# Reading a nanobody interface on an iron-sulfur subunit

The surface our binder covers is a patch of strands and loops on the ubiquinol-cytochrome c reductase iron-sulfur subunit from Flavobacteriaceae. It offers a run of glycines with accessible backbone, a few hydrophobic side chains, and charges of both signs.

Target sequence: MLRVSKGEFQQVKGEKQIERDFVVIQSHSMRYPIGIFKTQNSDYLASLMQCTHRGCELNIGGGIFNCPCHGSEFDPSGRVLEGLAEENLKSFEITADNENIYVHVS

The binder is a nanobody of 117 residues, which starts as: QVQLVESGGGLVQPGGSLRLSCAASRSISSFFYMGWYRQAPGKERESVASHYPGDLKFYADSVKGRFTISRDNAKNTVYLQMNSLKPEDTAVYYCTTKSDSEPGMSWGQGTQVTVSS

In silico complex, binder last:
């Protein structure tokens, strides 16, 4: 179980604090990062950033997951939107308290 | 197959606003995804805003706080309100949708947005 501070969604730009919709977490025990989107309802969506087409590492931009290898795209819950991938991303259950979220990786 | 028709693009000065509309040929309540992409000259297209069931919305970092996606189910229409426009927002904007019952996204033909002083 990975613990992630809710403060990871805050970004300081100059004198302003900007809340991001997502964080990317890399655990030493995992080959691929986990992408976590935060919804307006304070729910969280966690997906493994491994493309289901050929296993390329994804990136996050534009509010979605993007595969740089063959153009596959996935929504914040990991559902396939476009490209050659035919399977949704692996997802993880999340629990939270007032300060942290917990990603259940097994 | 759903048909999507974008409108509302145009020429605007930096700092200005535009509202893009995307009219769908059938009920939008059956789609789990509706969104806006843009493609600037010489660049790959990019997702800028998305709308999911439960009124969940996600944005590119470059537009968050300036753009708002919304939908009107009675009119089968998705909107993109674009405020505080910058020259870097210049692009063709495309509306897209996806449902669980179809293998790919449906795309509009696009509407040009040009931000120039």
């Amino acid at each position: 179980m990975l613990r992630v501070s809710k403060g990871e969604f805050q970004q300081v730009k100059g004198e302003k604090q900007i809340e991001r919709d997502f964080v990317v977490i890399q655990s030493h025990s995992m080959r691929y990062p986990i992408g976590i989107f935060k919804t307006q309802n304070s729910d969280y969506l966690a997906s493994l950033m491994q493309c289901t087409h050929r296993g390329c590492e994804l990136n996050i931009g534009g509010g979605i997951f993007n595969c740089p290898c063959h153009g596959s795209e996935f929504d914040p819950s990991g559902r396939v939107l476009e490209g050659l991938a035919e399977e949704n991303l692996k997802s993880f259950e999340i629990t939270a308290d007032n300060e942290n979220i917990y990603v259940h990786v097994s | 197959q759903v048909q999507l028709v974008e409108s509302g693009g145009g020429l605007v000065q930096p700092g200005g606003s535009l509202r893009l509309s995307c009219a769908a040929s059938r009920s939008i309540s059956s789609f789990f995804y509706m969104g806006w992409y843009r493609q600037a000259p010489g660049k790959e297209r990019e997702s800028v805003a998305s709308h999911y069931p439960g009124d969940l919305k996600f944005y590119a970092d470059s537009v968050k706080g300036r753009f708002t996606i919304s939908r009107d189910n009675a009119k089968n229409t998705v909107y993109l309100q674009m405020n505080s426009l910058k020259p870097e927002d210049t692009a063709v904007y495309y509306c897209t949708t996806k449902s669980d019952s179809e293998p790919g996204m449906s795309w509009g033909q696009g509407t040009q947005v040009t931000v120039s002083s």

Numbering runs sequentially along each chain and follows no antibody scheme. Residues belong to the binder unless marked as the target's. At the start, the binder's CDR1 and CDR3 loops lie against target R79 and L81, CDR2 reaches target D21, T39 and P76, and the framework meets target R20, G62 and E73.

Every structure and binding effect here is computed, and none is measured. Each step makes one mutation in the parent sequence, meaning the best design so far.

## Step 1: S50R

Suppose the parent sequence acquires S50R. Which way does binding move?

Prediction: Sharply downward.

S50, in CDR2, only grazes target G63. With arginine, the complex has no reliable modelled arrangement, so there are no new contacts to inspect. A long side chain may simply not fit so close to the target's backbone. We keep serine.

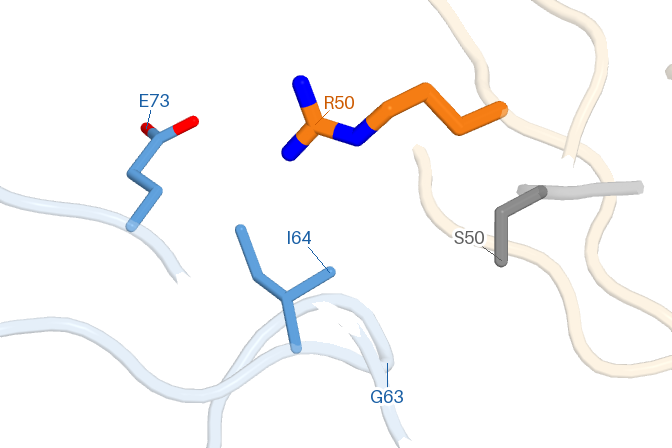
S50R, with the old side chain in gray, the new one in orange, and target G63, I64 and E73 in blue. The close-ups each come from a single predicted structure, whose polar contacts are dashed; the description keeps to bonds found in a majority of the models.

## Step 2: Y52N

Is the Y52N variant better, worse or the same as the parent sequence?

Prediction: About the same.

Y52, in CDR2, rests on target D75 and P76. Asparagine keeps only the proline contact, while S50 gains a hydrogen bond to the backbone of target G63, which may offset the lost packing. With no clear advantage to the change, tyrosine stays.

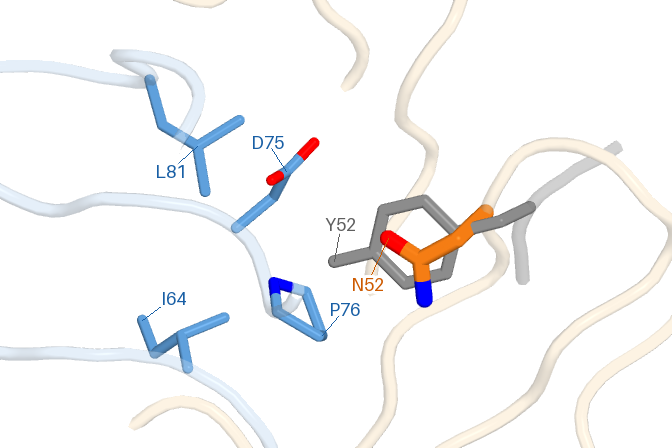
Y52N beside target I64, D75, P76 and L81.

## Step 3: F32G

Is F32G harmful or helpful to the complex?

Prediction: Harmful.

In CDR1, F32 lies against target R79 and L81. Glycine has no side chain to cover them and makes no lasting contact. It may also loosen the loop. We keep phenylalanine.

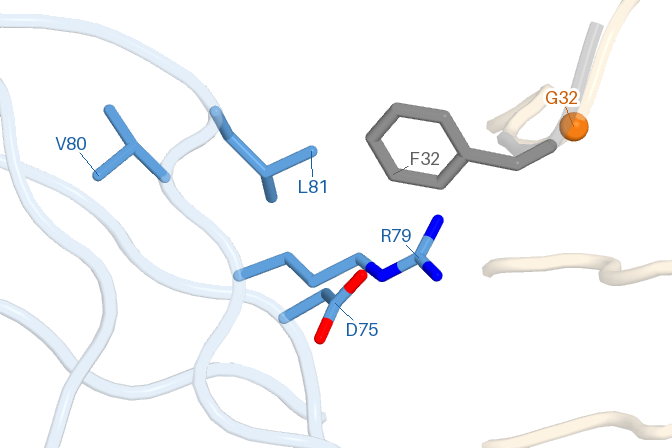
F32G beside target D75, R79, V80 and L81.

## Step 4: Y33Q

How would you label Y33Q for binding: gain, loss or neutral?

Prediction: A large gain.

This CDR1 position touches target L81 with either tyrosine or glutamine, so the contacts do not explain the improvement. The slimmer, more flexible glutamine might be easier to accommodate, but that is conjecture. Y33Q joins the parent sequence.

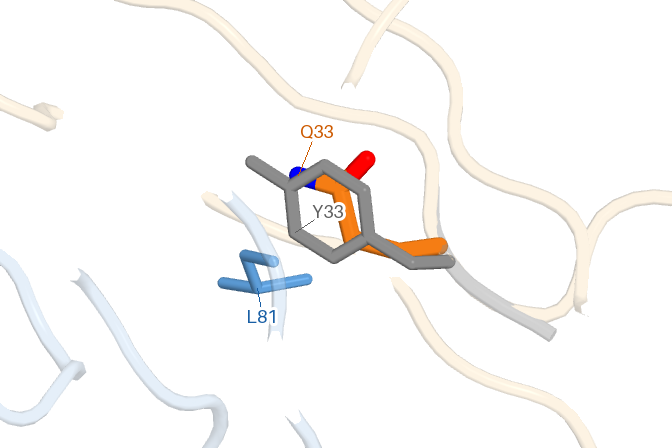
Y33Q beside target L81.

## Step 5: L56E

If the parent sequence, now carrying Y33Q, acquires L56E, where does binding go?

Prediction: Steeply down.

L56, in CDR2, leans on target T39, whose methyl group suits a nonpolar neighbour. The glutamate variant cannot be placed on the target with confidence, perhaps because a charge is costly to shield from water here. Leucine stays.

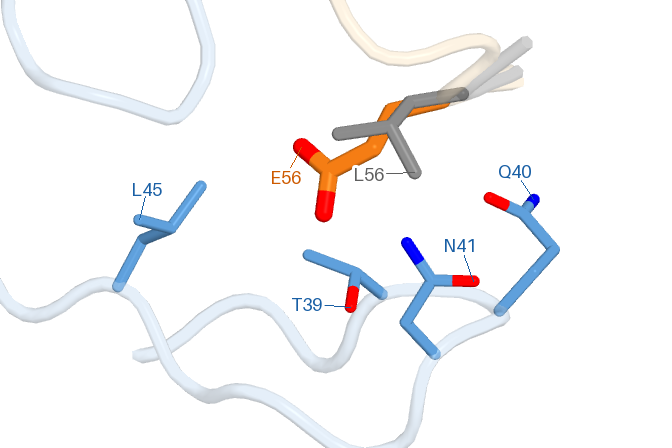
L56E laid onto the parent's pose, with target T39, Q40, N41 and L45.

## Step 6: Y52F

Does Y52F bind better than the parent sequence, worse, or the same?

Prediction: Far worse.

Phenylalanine is tyrosine without its hydroxyl. It still meets target D75 and P76 and adds target L81, while F58 picks up target D21. However, F32 loses target R79 and L81, and M105 also loses that leucine. Since asparagine is tolerated in step 2, a polar group at position 52 may matter more than a ring. We keep tyrosine.

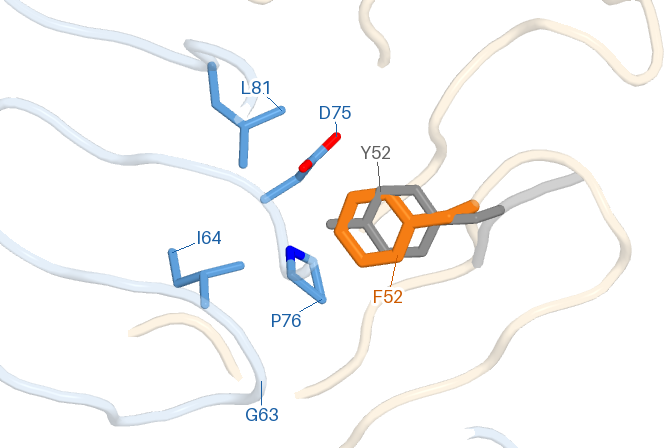
Y52F among target G63, I64, D75, P76 and L81.

## Step 7: M105K

Does M105K help or harm the complex?

Prediction: It helps.

M105, in CDR3, sits against target L81 and E82, and its backbone hydrogen-bonds to the latter. Lysine preserves all this and adds a salt bridge with target E73. Its hydrocarbon stem plausibly stands in for methionine while its charged tip suits the acidic surroundings.

The rest of the interface shifts too. S50 and Y52 gain hydrogen bonds to the backbone of target G62 and G63, respectively, and F58 gains contact with target D21. Meanwhile F32 leaves target R79, and R45 and W107 lose their bonds to target E82. The new salt bridge may therefore be only part of the benefit. M105K joins Y33Q in the parent sequence.

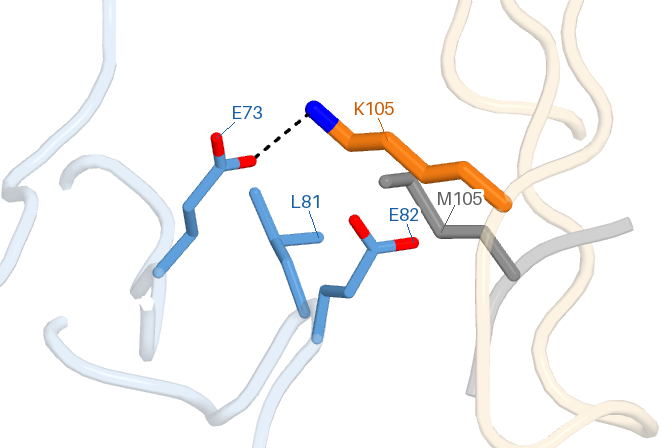
M105K beside target E73, L81 and E82.

## Step 8: Y52M

Is Y52M a gain, a loss or neutral for binding?

Prediction: A loss.

Methionine still touches target D75 and P76 and reaches target S77, but tyrosine's hydrogen bond to target G63 is gone. Elsewhere, Y37 parts from target I64, S50 from target G62, and D61 from target K13. Packing alone seems a poor substitute for the polar group, and tyrosine stays.

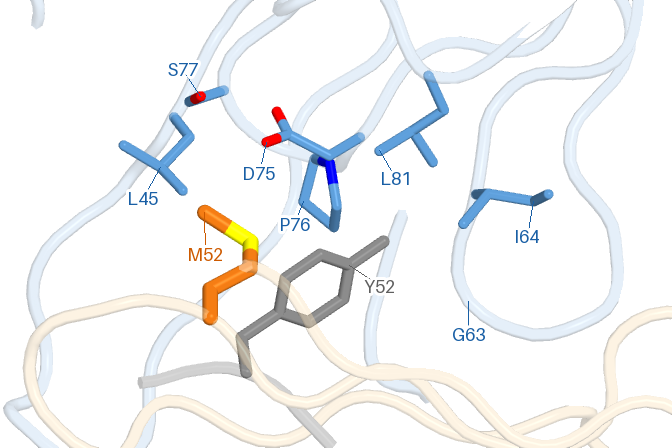
Y52M among target G63, D75, P76 and S77.

## Step 9: D100T

Give the parent sequence D100T. In which direction does binding move?

Prediction: Downward, by a lot.

D100, in CDR3, forms a salt bridge with target R79, which the uncharged threonine hardly reaches. F32 regains that arginine, but Y37 loses target I64, and S50 and Y52 lose their bonds to the target's glycines. The charge pair probably helps seat the wider interface. We keep aspartate.

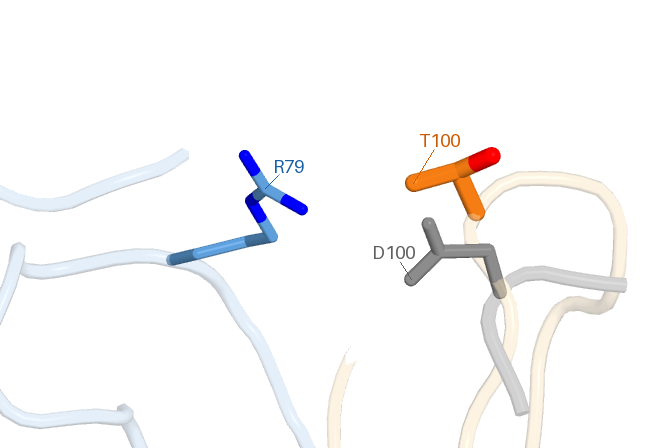
D100T beside target R79.

## Step 10: Y52V

How does Y52V compare with the parent sequence: better, worse or the same?

Prediction: Much worse.

Valine retains contact with target D75 and P76 but has no hydroxyl to offer target G63. Y37, S50 and D61 lose the same contacts as with methionine. These losses do not explain why the drop is larger, though valine's short, branched shape may contribute. The parent is unchanged.

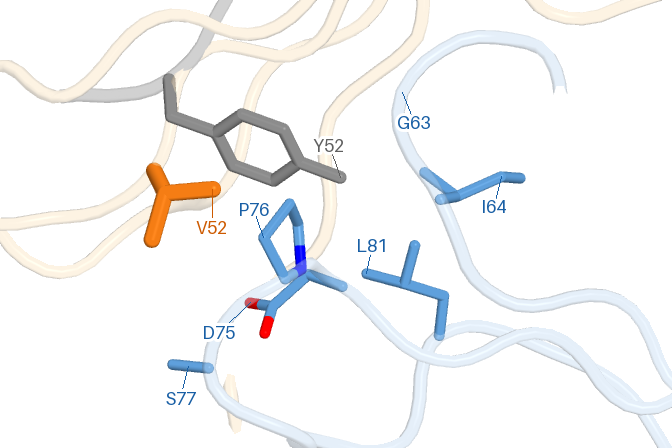
Y52V among target G63, I64, D75 and P76.

## Step 11: S50G

Would S50G be helpful or harmful to the complex?

Prediction: Harmful.

Glycine gives up serine's hydrogen bond to target G62 and holds no stable contact. Q33 gains bonds to target D75 and V80, and Y52 meets target L81. In exchange, Y52 loses its bond to target G63, Y59 its bond to target D21, and Y37 its contact with target I64. The small hydroxyl appears to help align CDR2, and serine stays.

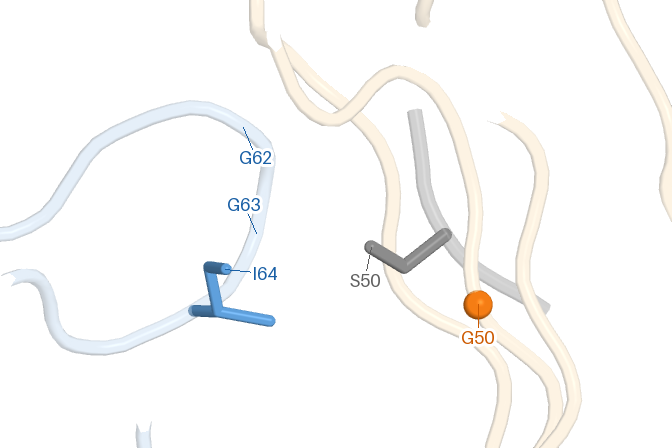
S50G beside target G62, G63 and I64.

## Step 12: F58E

Which label fits the effect of F58E on binding: gain, loss or neutral?

Prediction: A large loss.

F58, in CDR2, nestles among target D21, F37, T39, G63 and P76. With glutamate, no dependable binding arrangement emerges. The mutation removes a broad nonpolar face and would put an acid near target D21, both likely to be costly. We keep phenylalanine.

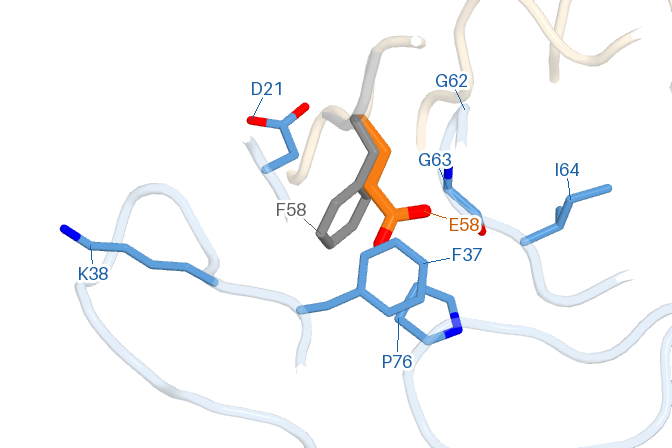
F58E laid onto the parent's pose, with target D21, F37, G63 and P76.

## Step 13: L56F

Imagine the parent sequence with L56F. Does binding rise, fall or stay flat?

Prediction: It falls steeply.

Phenylalanine is hydrophobic, like the leucine that lies against target T39, yet the variant's placement becomes uncertain. Taken with L56E, this suggests that the site selects for shape as well as nonpolar character. Leucine stays.

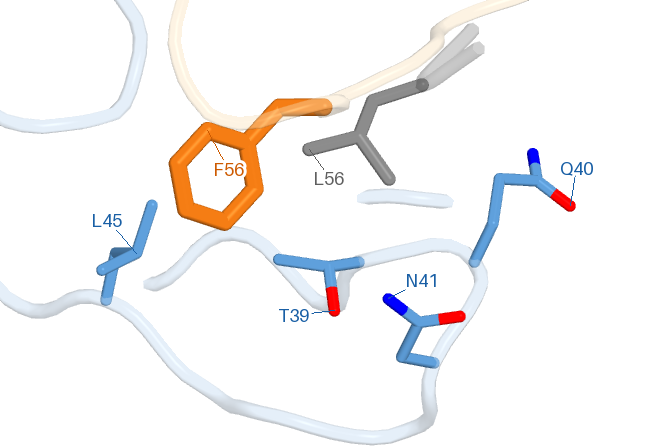
L56F beside target T39, Q40, N41 and L45.

## Step 14: F58M

Is F58M a better binder than the parent sequence, a worse one, or the same?

Prediction: Far worse.

Methionine is nonpolar, but it replaces the flat ring that meets target F37 and P76 with a flexible chain, and no convincing complex results. Hydrophobicity alone seems insufficient here. The parent keeps F58.

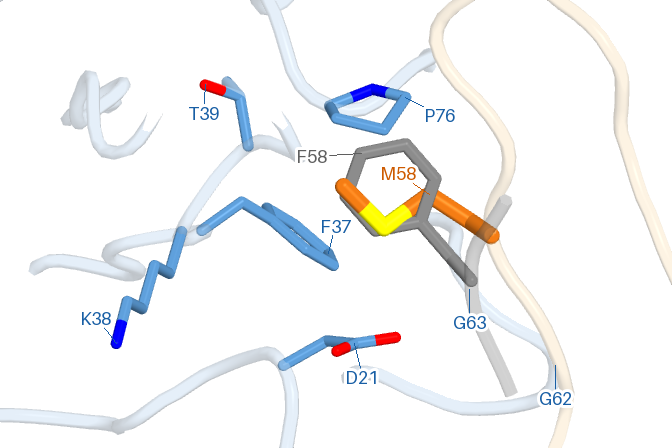
F58M among target D21, F37, T39, G63 and P76.

## Step 15: K57Y

Is the complex helped or harmed by K57Y?

Prediction: Greatly harmed.

K57, in CDR2, hydrogen-bonds to target Q40 through its backbone, which tyrosine could in principle do too. Even so, the variant has no well-defined position on the target, and the contacts do not tell us why. We keep lysine.

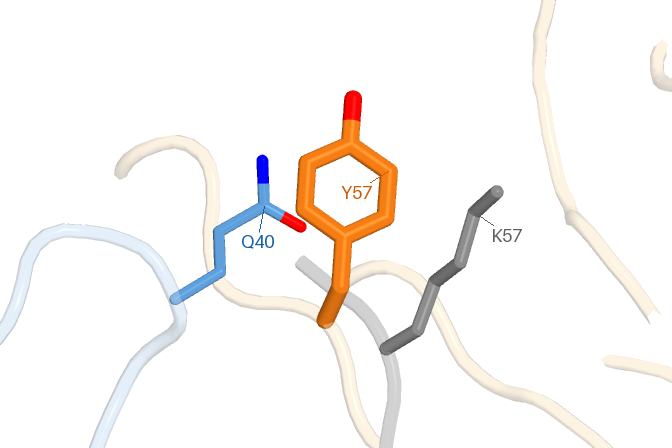
K57Y beside target Q40.

## Step 16: S50Y

Should we call S50Y a gain, a loss or neutral?

Prediction: A large loss.

Tyrosine has a hydroxyl, but carries it much farther out than the serine that bonds to target G62. As with arginine, the modelled complex becomes unreliable. Crowding against the target's glycines would account for both, and for the milder cost of S50G. Serine stays.

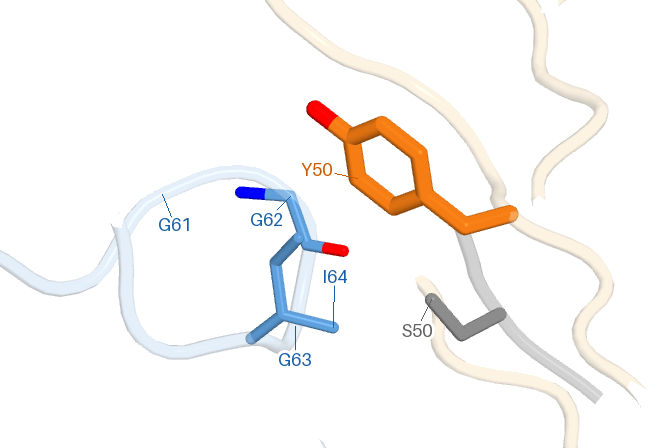
S50Y beside target G61, G62, G63 and I64.

## Step 17: L56S

Where does binding head if the parent sequence takes on L56S?

Prediction: Far downward.

Where leucine rests on target T39, serine only brushes target T39 and Q40. F32 regains target R79, but Y37 leaves target I64, and the bonds from S50 and Y52 to the target's glycines disappear. Serine is probably too small and polar to fill leucine's place. We keep L56.

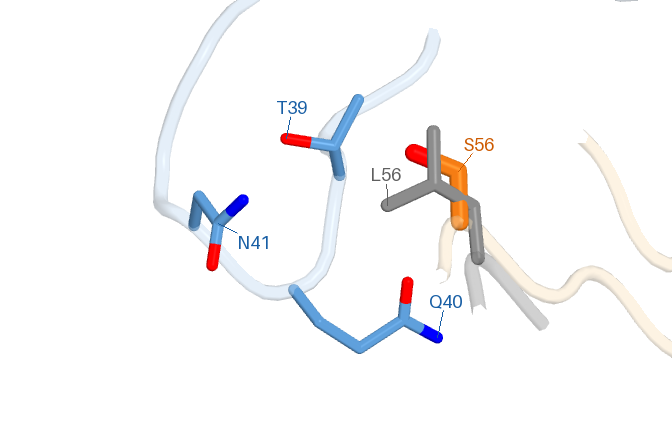
L56S beside target T39, Q40 and N41.

## Step 18: Y52L

Does Y52L leave binding better, worse or the same?

Prediction: Worse.

Leucine covers target D75 and P76 but lacks tyrosine's bond to target G63. Although A60 gains contact with target G62, Y37, S50 and D61 lose their links to target I64, G62 and K13, respectively. This again suggests a need for a polar group, and tyrosine stays.

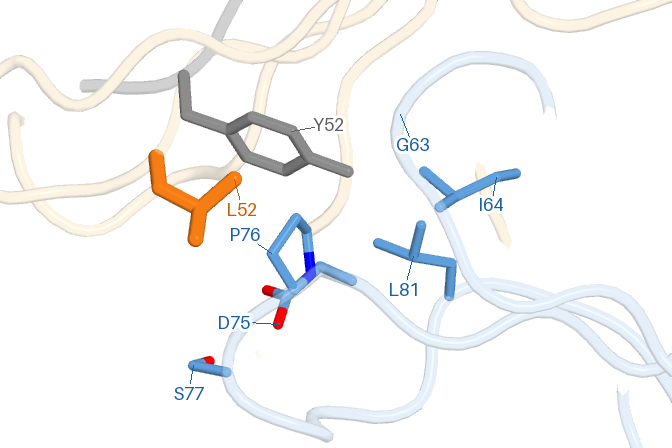
Y52L among target G63, I64, D75 and P76.

## Step 19: F58N

Would you expect F58N to harm the complex or help it?

Prediction: It does great harm.

A small polar amide replaces the ring that reaches target D21, F37, T39, G63 and P76, and the binder's position can no longer be trusted. As with glutamate and methionine, the missing aromatic surface is the likeliest cause. Phenylalanine stays.

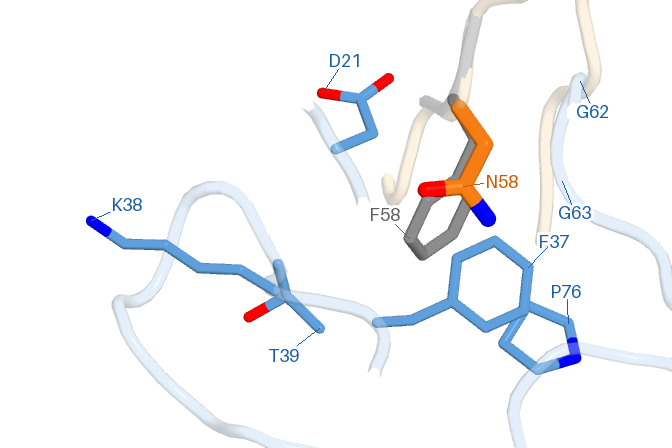
F58N laid onto the parent's pose, with target D21, F37, T39, G63 and P76.

## What this target wants from a binder

The best design is Y33Q+M105K. It is predicted to bind far better than the start, with a confidently modelled interface.

Final sequence: QVQLVESGGGLVQPGGSLRLSCAASRSISSFFQMGWYRQAPGKERESVASHYPGDLKFYADSVKGRFTISRDNAKNTVYLQMNSLKPEDTAVYYCTTKSDSEPGKSWGQGTQVTVSS

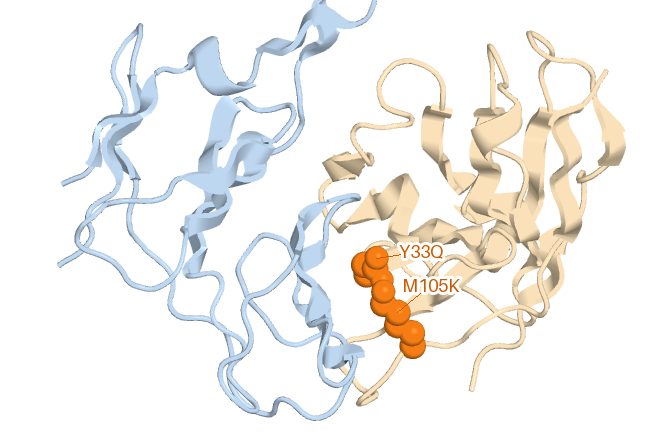
The whole final complex, with the target in pale blue, the binder in pale orange, and the Y33Q+M105K side chains as orange spheres.

The predictions favor a closely fitted CDR2. They prefer a small hydrogen-bonding serine at 50 against target G62, leucine at 56 against target T39, and an aromatic ring at 58 by target F37 and P76. Position 52 suits tyrosine, which combines packing with a bond to target G63. Asparagine is roughly equivalent there in the starting design, whereas every nonpolar replacement tried falls short.

In CDR3, the predictions favor complementary charges: aspartate at 100 for target R79, and lysine at 105 for target E73. In CDR1, they prefer phenylalanine to glycine at 32 and, for reasons the contacts leave open, glutamine to tyrosine at 33. The framework also contributes in the model, with Y37 and S47 bonding to target E73 and G62, and D61 and K64 pairing with target R20 and D21, though no step tests these positions.

The changes to avoid, by these predictions, are bulk or glycine at 50, a nonpolar side chain at 52, an acidic, aromatic or small polar one at 56, tyrosine at 57, and loss of the ring at 58 or the charge at 100.